Client: My target is a C1q domain-containing protein from Kitasatospora, possibly just one domain of it: MSKLTPMSRLPYPEATDPADLPKHLQSLATELDSRTVLRFDDSASRDQAITQPVTGMVAHVKNRGHTTYDGIAWVPLFDQPLAIYLQTTAQSIPSGGTSQLTWPAPQFDTHGGYKSATPTRYTPVMSGHYLVTAQISFSVNPNGGRVVNLLKNGTAGFGQAAHAAIPGTAYNTTVVATGVIYLNGVGDFIEIQVAQNSGSTIATVAPGADSSTKLTVLRVHS

My starting design is an 84-residue minibinder: SKEERAKRILKIKARNLYNAAEFMKQIGDYGQGLENIDYYRQKFLWELEDIYPQDSPEYKKFLKKINKVAEERKKELEEFKKKQ

Folding the sequences together gives this model.
């Protein structure tokens, strides 16, 4: 009676089994055929070869990378959410109080965390720990201070930067806040909240520049 | 279900296509806008191929849908460029 290896469950013959080398080799080869990481030139040839995929199979597809079967369909094995938002229109920030930043269109949003109906939010579709970096450029004004808060679900701060304005009339005041936060992938969202107390309304610096107002979100851990 | 998964992915990629076109209209980089549209279309097709065989009627249905969205966004970019 054939035995199985303890980890990979591959069949091997015992001394009491029939002396049929071709049959034992076929049994081993058949079992291995479904347990290796197979390589294919395209998804069509993967699907032609693997007509009955099982959960946990991994197949490499040229120019696509590793895919795994999750019981319903193949999915990419390594595909972490990345979102990059830029303000494309300056946003007026009143002196005093707080303002939530709006993002009119993401430059990049690999997994669809942005909705135009809620333009202040990033709401990821995959649970995990997200690195959030907000760079906010405030137009030239030498008075008061600038605060940037990273908020979860509208109220829970998970990162803050606060700076005095750059003196004089030559330079924008740019503030960067960063933090890591768990988001559940089913409704948790982040927003960027700012405050300034210059005594005047100050615009953010928006259009596509290196000193622009931007938000970067990357899932870094489960 | 496979259908629900494909519809969700289409919704995400269609919104990415719209956002890519809007962003590039605002900064005036129409060439990059066309490239971004092609990128999100190709990304959708790769994910669709994981769900449905390319010769299946379901794949062909969703292929037509993403192509329509991509072409509408490309026309939108080209029309906006002409009005500049």
């Amino acid at each position: 009676m054939s035995k199985l290896t303890p980890m990979s469950r591959l069949p091997y013959p015992e001394a009491t089994d029939p002396a049929d080398l071709p049959k034992h080799l076929q049994s081993l080869a058949t079992e291995l055929d479904s347990r290796t990481v197979l390589r294919f030139d395209d998804s069509a040839s993967r699907d032609q070869a693997i007509t009955q995929p099982v959960t946990g199979m991994v197949a490499h597809v040229k120019n696509r990378g590793h895919t795994t079967y999750d019981g319903i369909a193949w999915v990419p094995l390594f595909d972490q959410p990345l979102a990059i938002y830029l303000q494309t229109t300056a946003q007026s920030i009143p002196s005093g109080g707080t303002s939530q930043l709006t993002w009119p269109a993401p430059q990049f949003d690999t997994h669809g965390g942005y909705k135009s109906a809620t333009p202040t939010r990033y709401t990821p579709v995959m649970s995990g720990h997200y690195l959030v970096t907000a760079q906010i450029s405030f137009s030239v004004n030498p008075n008061g201070g600038r605060v940037v808060n990273l908020l979860k679900n509208g109220t829970a701060g998970f990162g803050q930067a606060a700076h005095a304005a750059i003196p004089g009339t030559a330079y924008n005041t740019t503030v960067v806040a960063t933090g890591v936060i768990y988001l559940n992938g089913v409704g948790d969202f982040i927003e960027i909240q700012v405050a300034q107390n210059s005594g005047s309304t100050i615009a953010t610096v928006a259009p596509g520049a290196d000193s622009s107002t931007k938000l970067t979100v990357l899932r870094v851990h489960s | 279900s496979k259908e629900e998964r494909a519809k969700r992915i289409l919704k995400i990629k269609a919104r990415n296509l719209y956002n890519a076109a809007e962003f590039m209209k605002q900064i005036g980089d129409y060439g990059q806008g066309l490239e971004n549209i092609d990128y999100y279309r190709q990304k959708f097709l790769w994910e669709l191929e994981d769900i449905y065989p390319q010769d299946s009627p379901e794949y062909k249905k969703f292929l037509k849908k993403i192509n329509k969205v991509a072409e509408e966004r490309k026309k939108e970019l080209e029309e906006f460029k002409k009005k500049q």

Where does it sit?

Consultant: Its first helix runs from the target's D70 and I72, past the 104–115 stretch, to L86 and T88. Its second meets F108, D109 and a patch around R46, R64 and W74. All structures and binding effects here are computed predictions, with no measurements behind them.

Client: Binder residues K2 and R5 rest on the target's I72, and R5 forms a salt bridge with D70. Is K2M with R5F an upgrade?

Consultant: No, a predicted downgrade. The variant has no reliable docked position. Losing the salt bridge may matter, but the edits can't be separated.

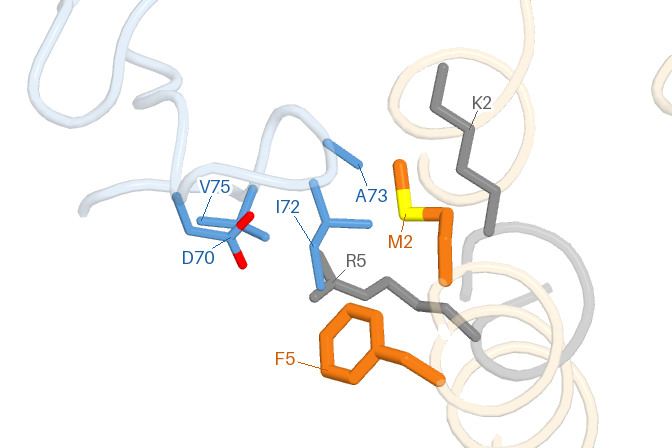
R5F and K2M laid onto the earlier pose near target D70 and I72, with old side chains gray, new ones orange and target residues blue. Only one of the repeated predictions is pictured each time, with dashes for its possible hydrogen bonds; the description keeps to bonds found in a majority of the models.

Client: The binder's N16 hydrogen-bonds to the target's D109 backbone, and Q26 to T88. Would it bind better or worse after N16L and Q26N?

Consultant: Better, by prediction, so this becomes the working design. Both hydrogen bonds go, but L16 lies against D109, N26 still touches T88, and binder Y40 gains contact with target F108. Nonpolar packing may outweigh the lost bonds, though neither edit can claim the credit alone.

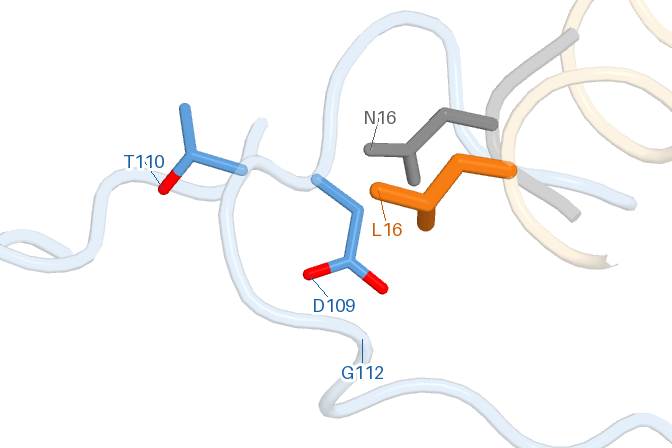
N16L beside target D109, T110 and G112.

Client: Binder F23 nestles among the target's L86, T88, P106 and Q107. Which binds more tightly, the F23H variant or the working design?

Consultant: The working design is predicted to. The variant finds no convincing placement, perhaps because histidine's smaller, more polar ring suits this partly greasy patch poorly.

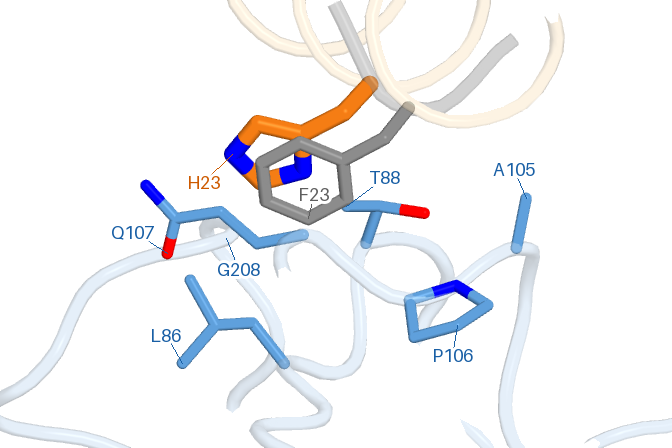
F23H among target L86, T88, P106 and Q107.

Client: Binder E47 sits near the target's D79, also negative. Might the E47R variant be expected to bind more poorly?

Consultant: No; it should bind better, and the edit is kept. R47 leans on target P76, while binder K43 loses its salt bridge to D79. The likely benefit is relief of charge repulsion, plus some packing.

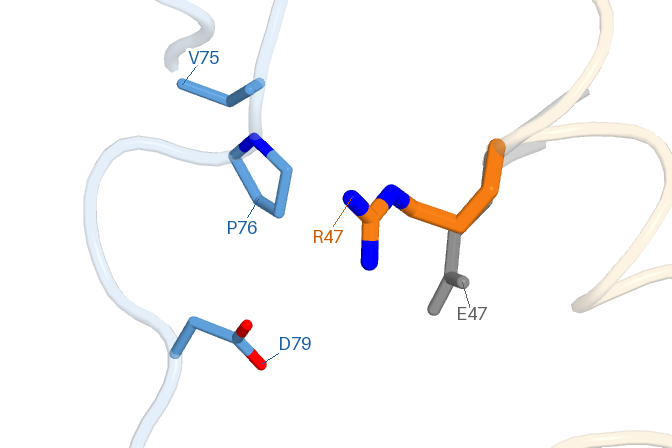
E47R near target P76 and D79.

Client: Binder I27 only grazes the target's T88, and Q54, in a loop, grazes S43. Is I27S with Q54V an upgrade?

Consultant: Yes, a predicted upgrade, and both are carried forward. S27 and V54 remain marginal, so their own contacts don't explain it. Elsewhere, binder N36 gains a hydrogen bond to the target's Q107 backbone and Y40 settles against D109, suggesting a small shift in seating.

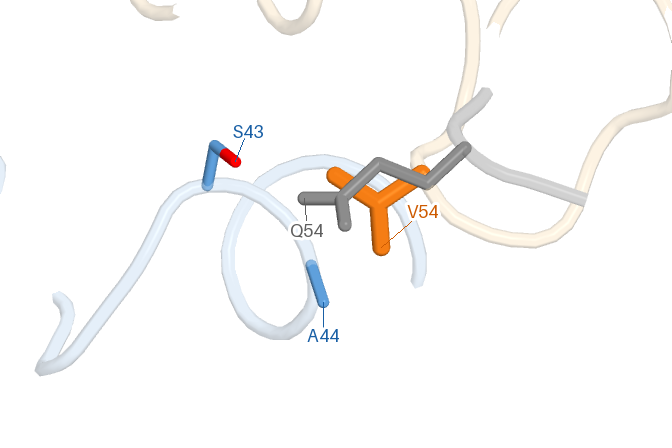
Q54V beside target S43 and A44.

Client: Binder L16 now lies against the target's D109, T110 and G112, while V54 brushes S43 and A44. Better or worse after L16Y and V54A?

Consultant: Much worse, the predictions say, with no dependable binding position. Tyrosine may be too bulky so close to the target's backbone, though V54A could contribute.

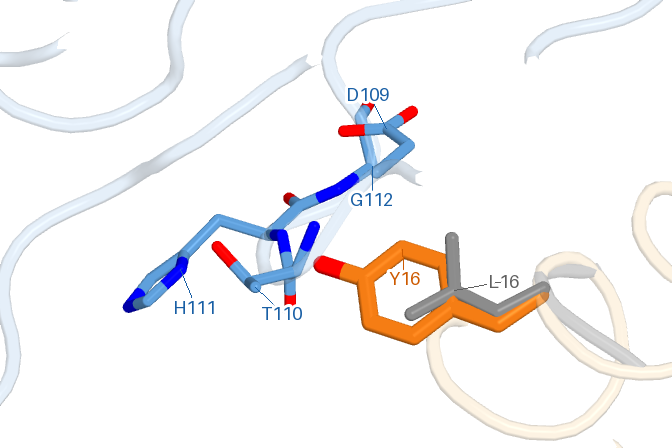
L16Y laid onto the earlier pose beside target D109, T110, H111 and G112.

Client: Binder W46 rests on the target's R64, with a backbone hydrogen bond. D50 forms salt bridges with target R46 and R64, and contacts W74. Which binds more tightly, the W46E and D50N variant or the working design?

Consultant: The working design, by a wide predicted margin. E46 still touches R64 but loses the hydrogen bond. N50 keeps the W74 contacts and hydrogen-bonds to R46, but cannot form salt bridges. A new one between binder R47 and target D79 doesn't compensate. The arginines probably favor a charge at 50, though losing tryptophan may also hurt.

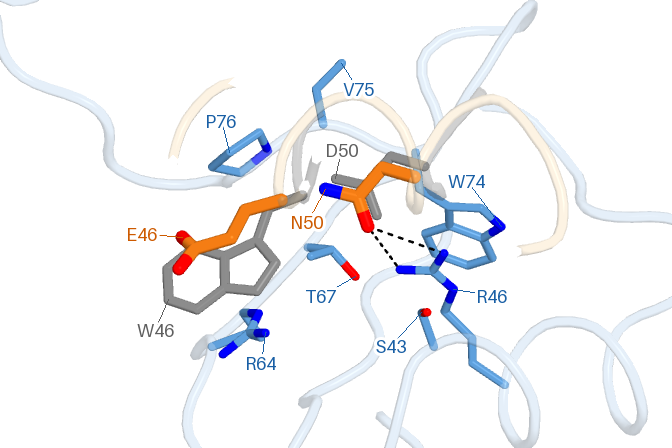
D50N and W46E near target R46, R64 and W74.

Client: Binder R5 still pairs with the target's D70 and touches I72. Might R5N alone be expected to bind more poorly?

Consultant: Yes, far poorer binding is expected. N5 makes no lasting contact, and binder I51 leaves target A73. The position seems to need arginine's reach and positive charge.

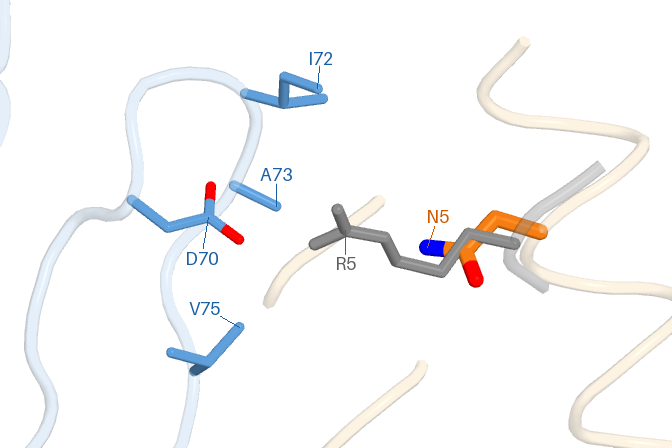
R5N near target D70 and I72.

Client: Binder R15 hydrogen-bonds to the target's G112 backbone and lies along K115. Is R15F an upgrade?

Consultant: No, a large predicted downgrade. F15 touches target Y114 instead, and binder F23 loses L86. Phenylalanine's ring cannot donate the hydrogen bond, which probably helps hold this helix in place.

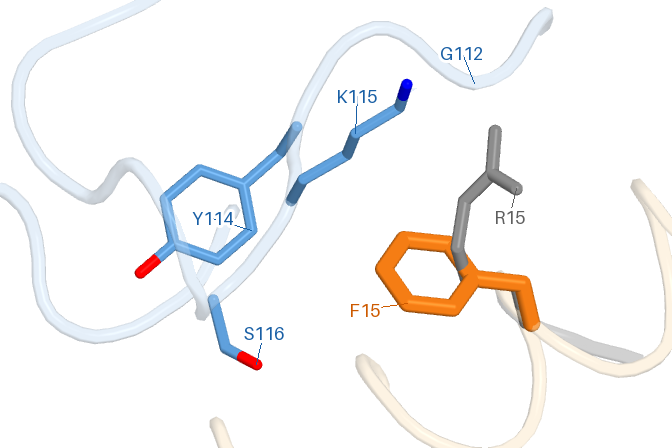
R15F near target G112, Y114 and K115.

Client: Binder Y40 covers the target's F108 and D109 and hydrogen-bonds to the D109 backbone. Better or worse after Y40L?

Consultant: Much worse, as modelled. L40 has no stable partner, and binder R15 loses its bond to target G112. Leucine presumably lacks both the reach and the hydroxyl required.

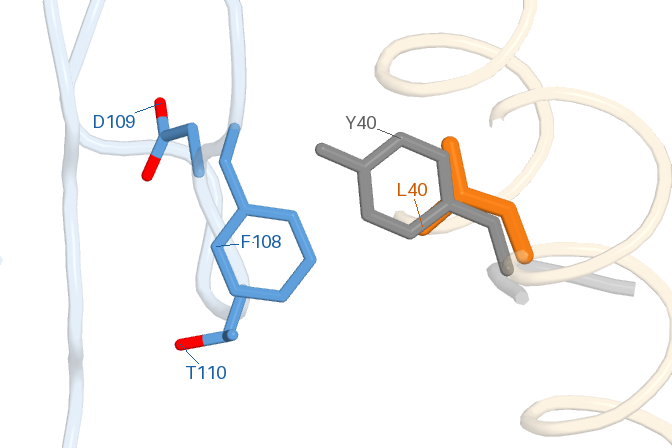
Y40L beside target F108, D109 and T110.

Client: Binder F23 still contacts the target's L86, T88, P106 and Q107. With E47R, I27S and Q54V in place, which binds more tightly, the F23H variant or the working design?

Consultant: The working design again, by prediction. This time H23 docks against P106 and Q107, but misses L86 and T88, and binder Y40 loses target F108. That again suggests phenylalanine fills the patch better.

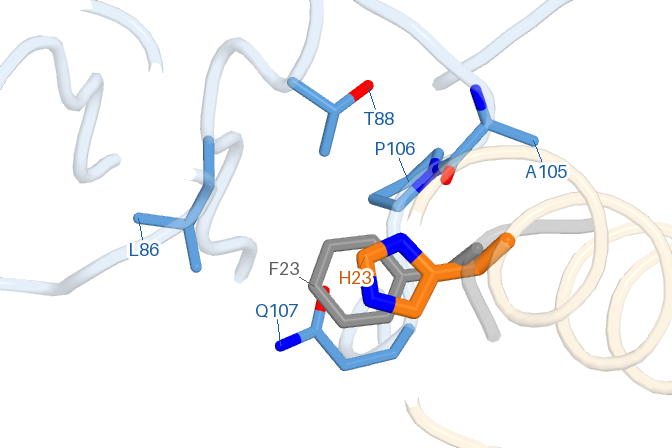
F23H beside target L86, T88, P106 and Q107.

Client: Take binder R5, on the target's D70 and I72, and Y40, on F108 and D109. Might R5W with Y40N be expected to bind more poorly?

Consultant: Yes, far poorer binding is expected. Neither new residue holds on to the target, and binder R47, D50 and I51 lose contacts too, although K43 regains target D79. Each position also suffers when edited alone, so both edits probably contribute.

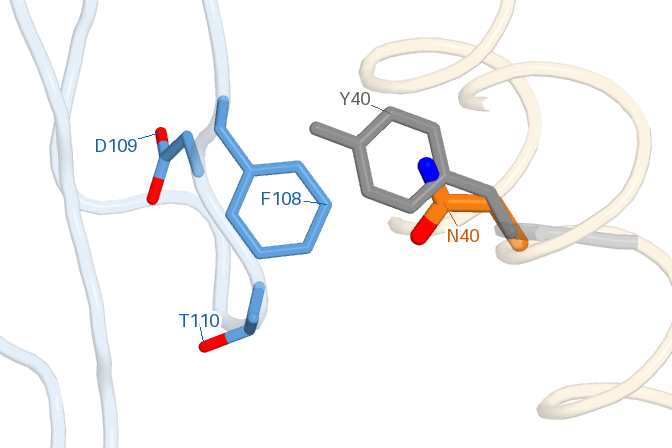
Y40N beside target F108, D109 and T110.

Client: Binder E22 hardly reaches the target's A105, while W46 rests on R64. Is E22F with W46L an upgrade?

Consultant: No, a steep predicted downgrade, without a trustworthy docked arrangement. Tryptophan's broad face may suit arginine better than leucine does, but E22F could share the blame.

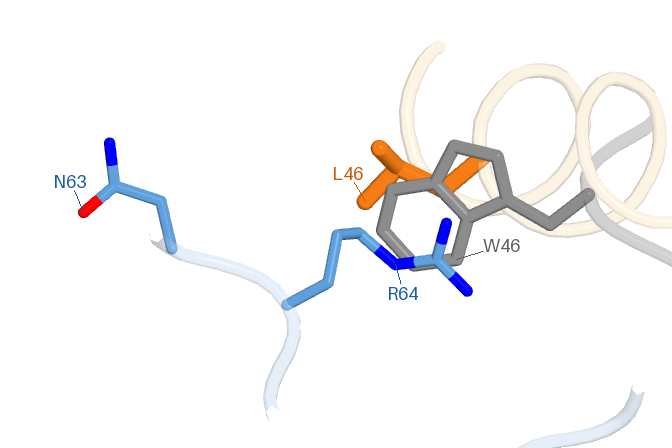
W46L near target N63 and R64.

Client: Binder L16 touches the target's D109, T110 and G112, and P53, in a loop, skims D47. Better or worse after L16M and P53D?

Consultant: Worse, according to the predictions. M16 trades D109 for H111, D53 makes no persistent contact, and binder N19 gains a hydrogen bond to the target's Y114 backbone. Leucine's compact shape may fit better, or aspartate may be unwelcome near target D47.

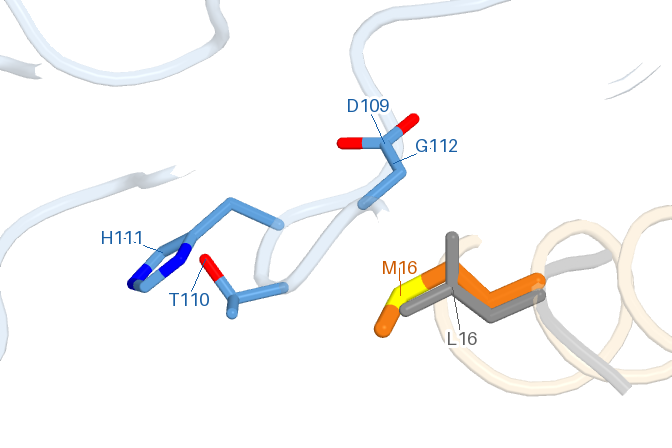
L16M beside target D109, T110, H111 and G112.

Client: Binder Y40 contacts the target's F108 and D109, and W46 contacts R64. Which binds more tightly, the Y40F and W46Y variant or the working design?

Consultant: The working design is predicted to, by far. Y46 retains the R64 contacts, while F40 keeps F108 but loses D109 and its hydrogen bond. That points toward the missing hydroxyl, without clearing W46Y.

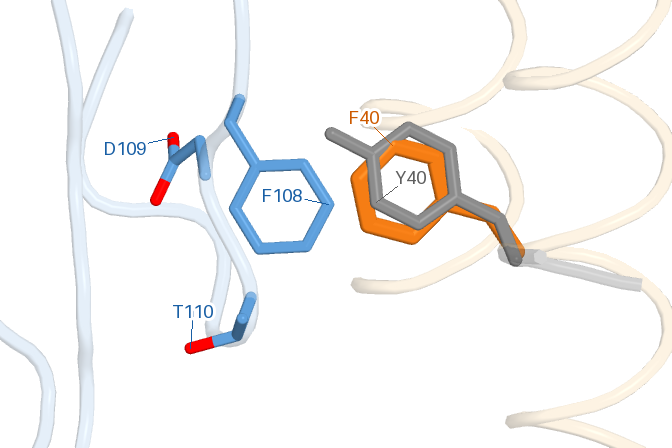
Y40F beside target F108, D109 and T110.

Client: Binder M24, in the first helix, and D55, in a loop, have no regular contact with the target. Might M24A with D55G be expected to bind more poorly?

Consultant: No; it should bind better, and both edits are kept. Neither new residue engages the target, so contacts don't explain the gain. Alanine's helix preference or glycine's flexibility might help indirectly.

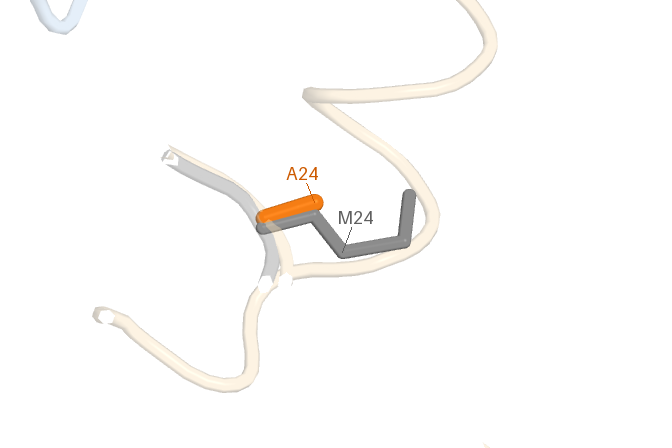
M24A, with no target residue close enough to be drawn.

Client: Which design comes out best overall?

Consultant: That one, carrying N16L, M24A, Q26N, I27S, E47R, Q54V and D55G. It has a confidently modelled interface and is predicted to bind far better than the start.

Its sequence is: SKEERAKRILKIKARLLYNAAEFAKNSGDYGQGLENIDYYRQKFLWRLEDIYPVGSPEYKKFLKKINKVAEERKKELEEFKKKQ

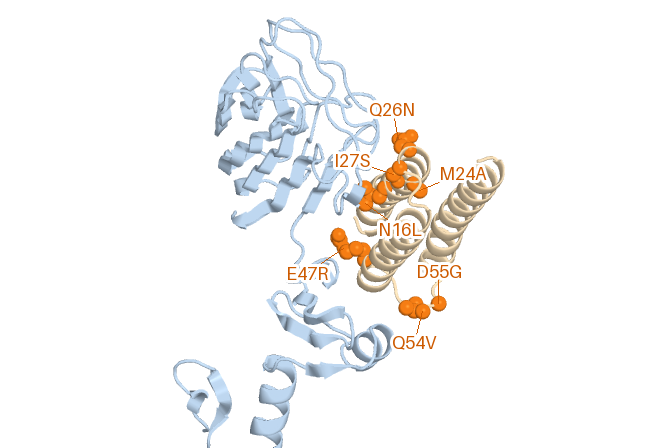
The whole final complex, with the target pale blue, the binder pale orange and side chains that differ from the start as orange spheres.

Client: So what does this target want from a binder?

Consultant: On the first helix, the predictions favor arginine at 5 for the target's D70, arginine at 15 for the backbone around G112, and phenylalanine at 23 for the L86 and P106 patch. On the second, they favor tyrosine at 40, with its ring on F108 and a hydrogen bond to the D109 backbone, and arginine over glutamate at 47, near P76 and D79.

With less certainty, because the edits come in pairs, they favor leucine at 16, tryptophan at 46 against the target's R64, and aspartate at 50 between R46 and R64. They argue against negative charge beside the target's D79, histidine at 23, and trading the polar contacts at 5, 15 or 40 for hydrophobic side chains.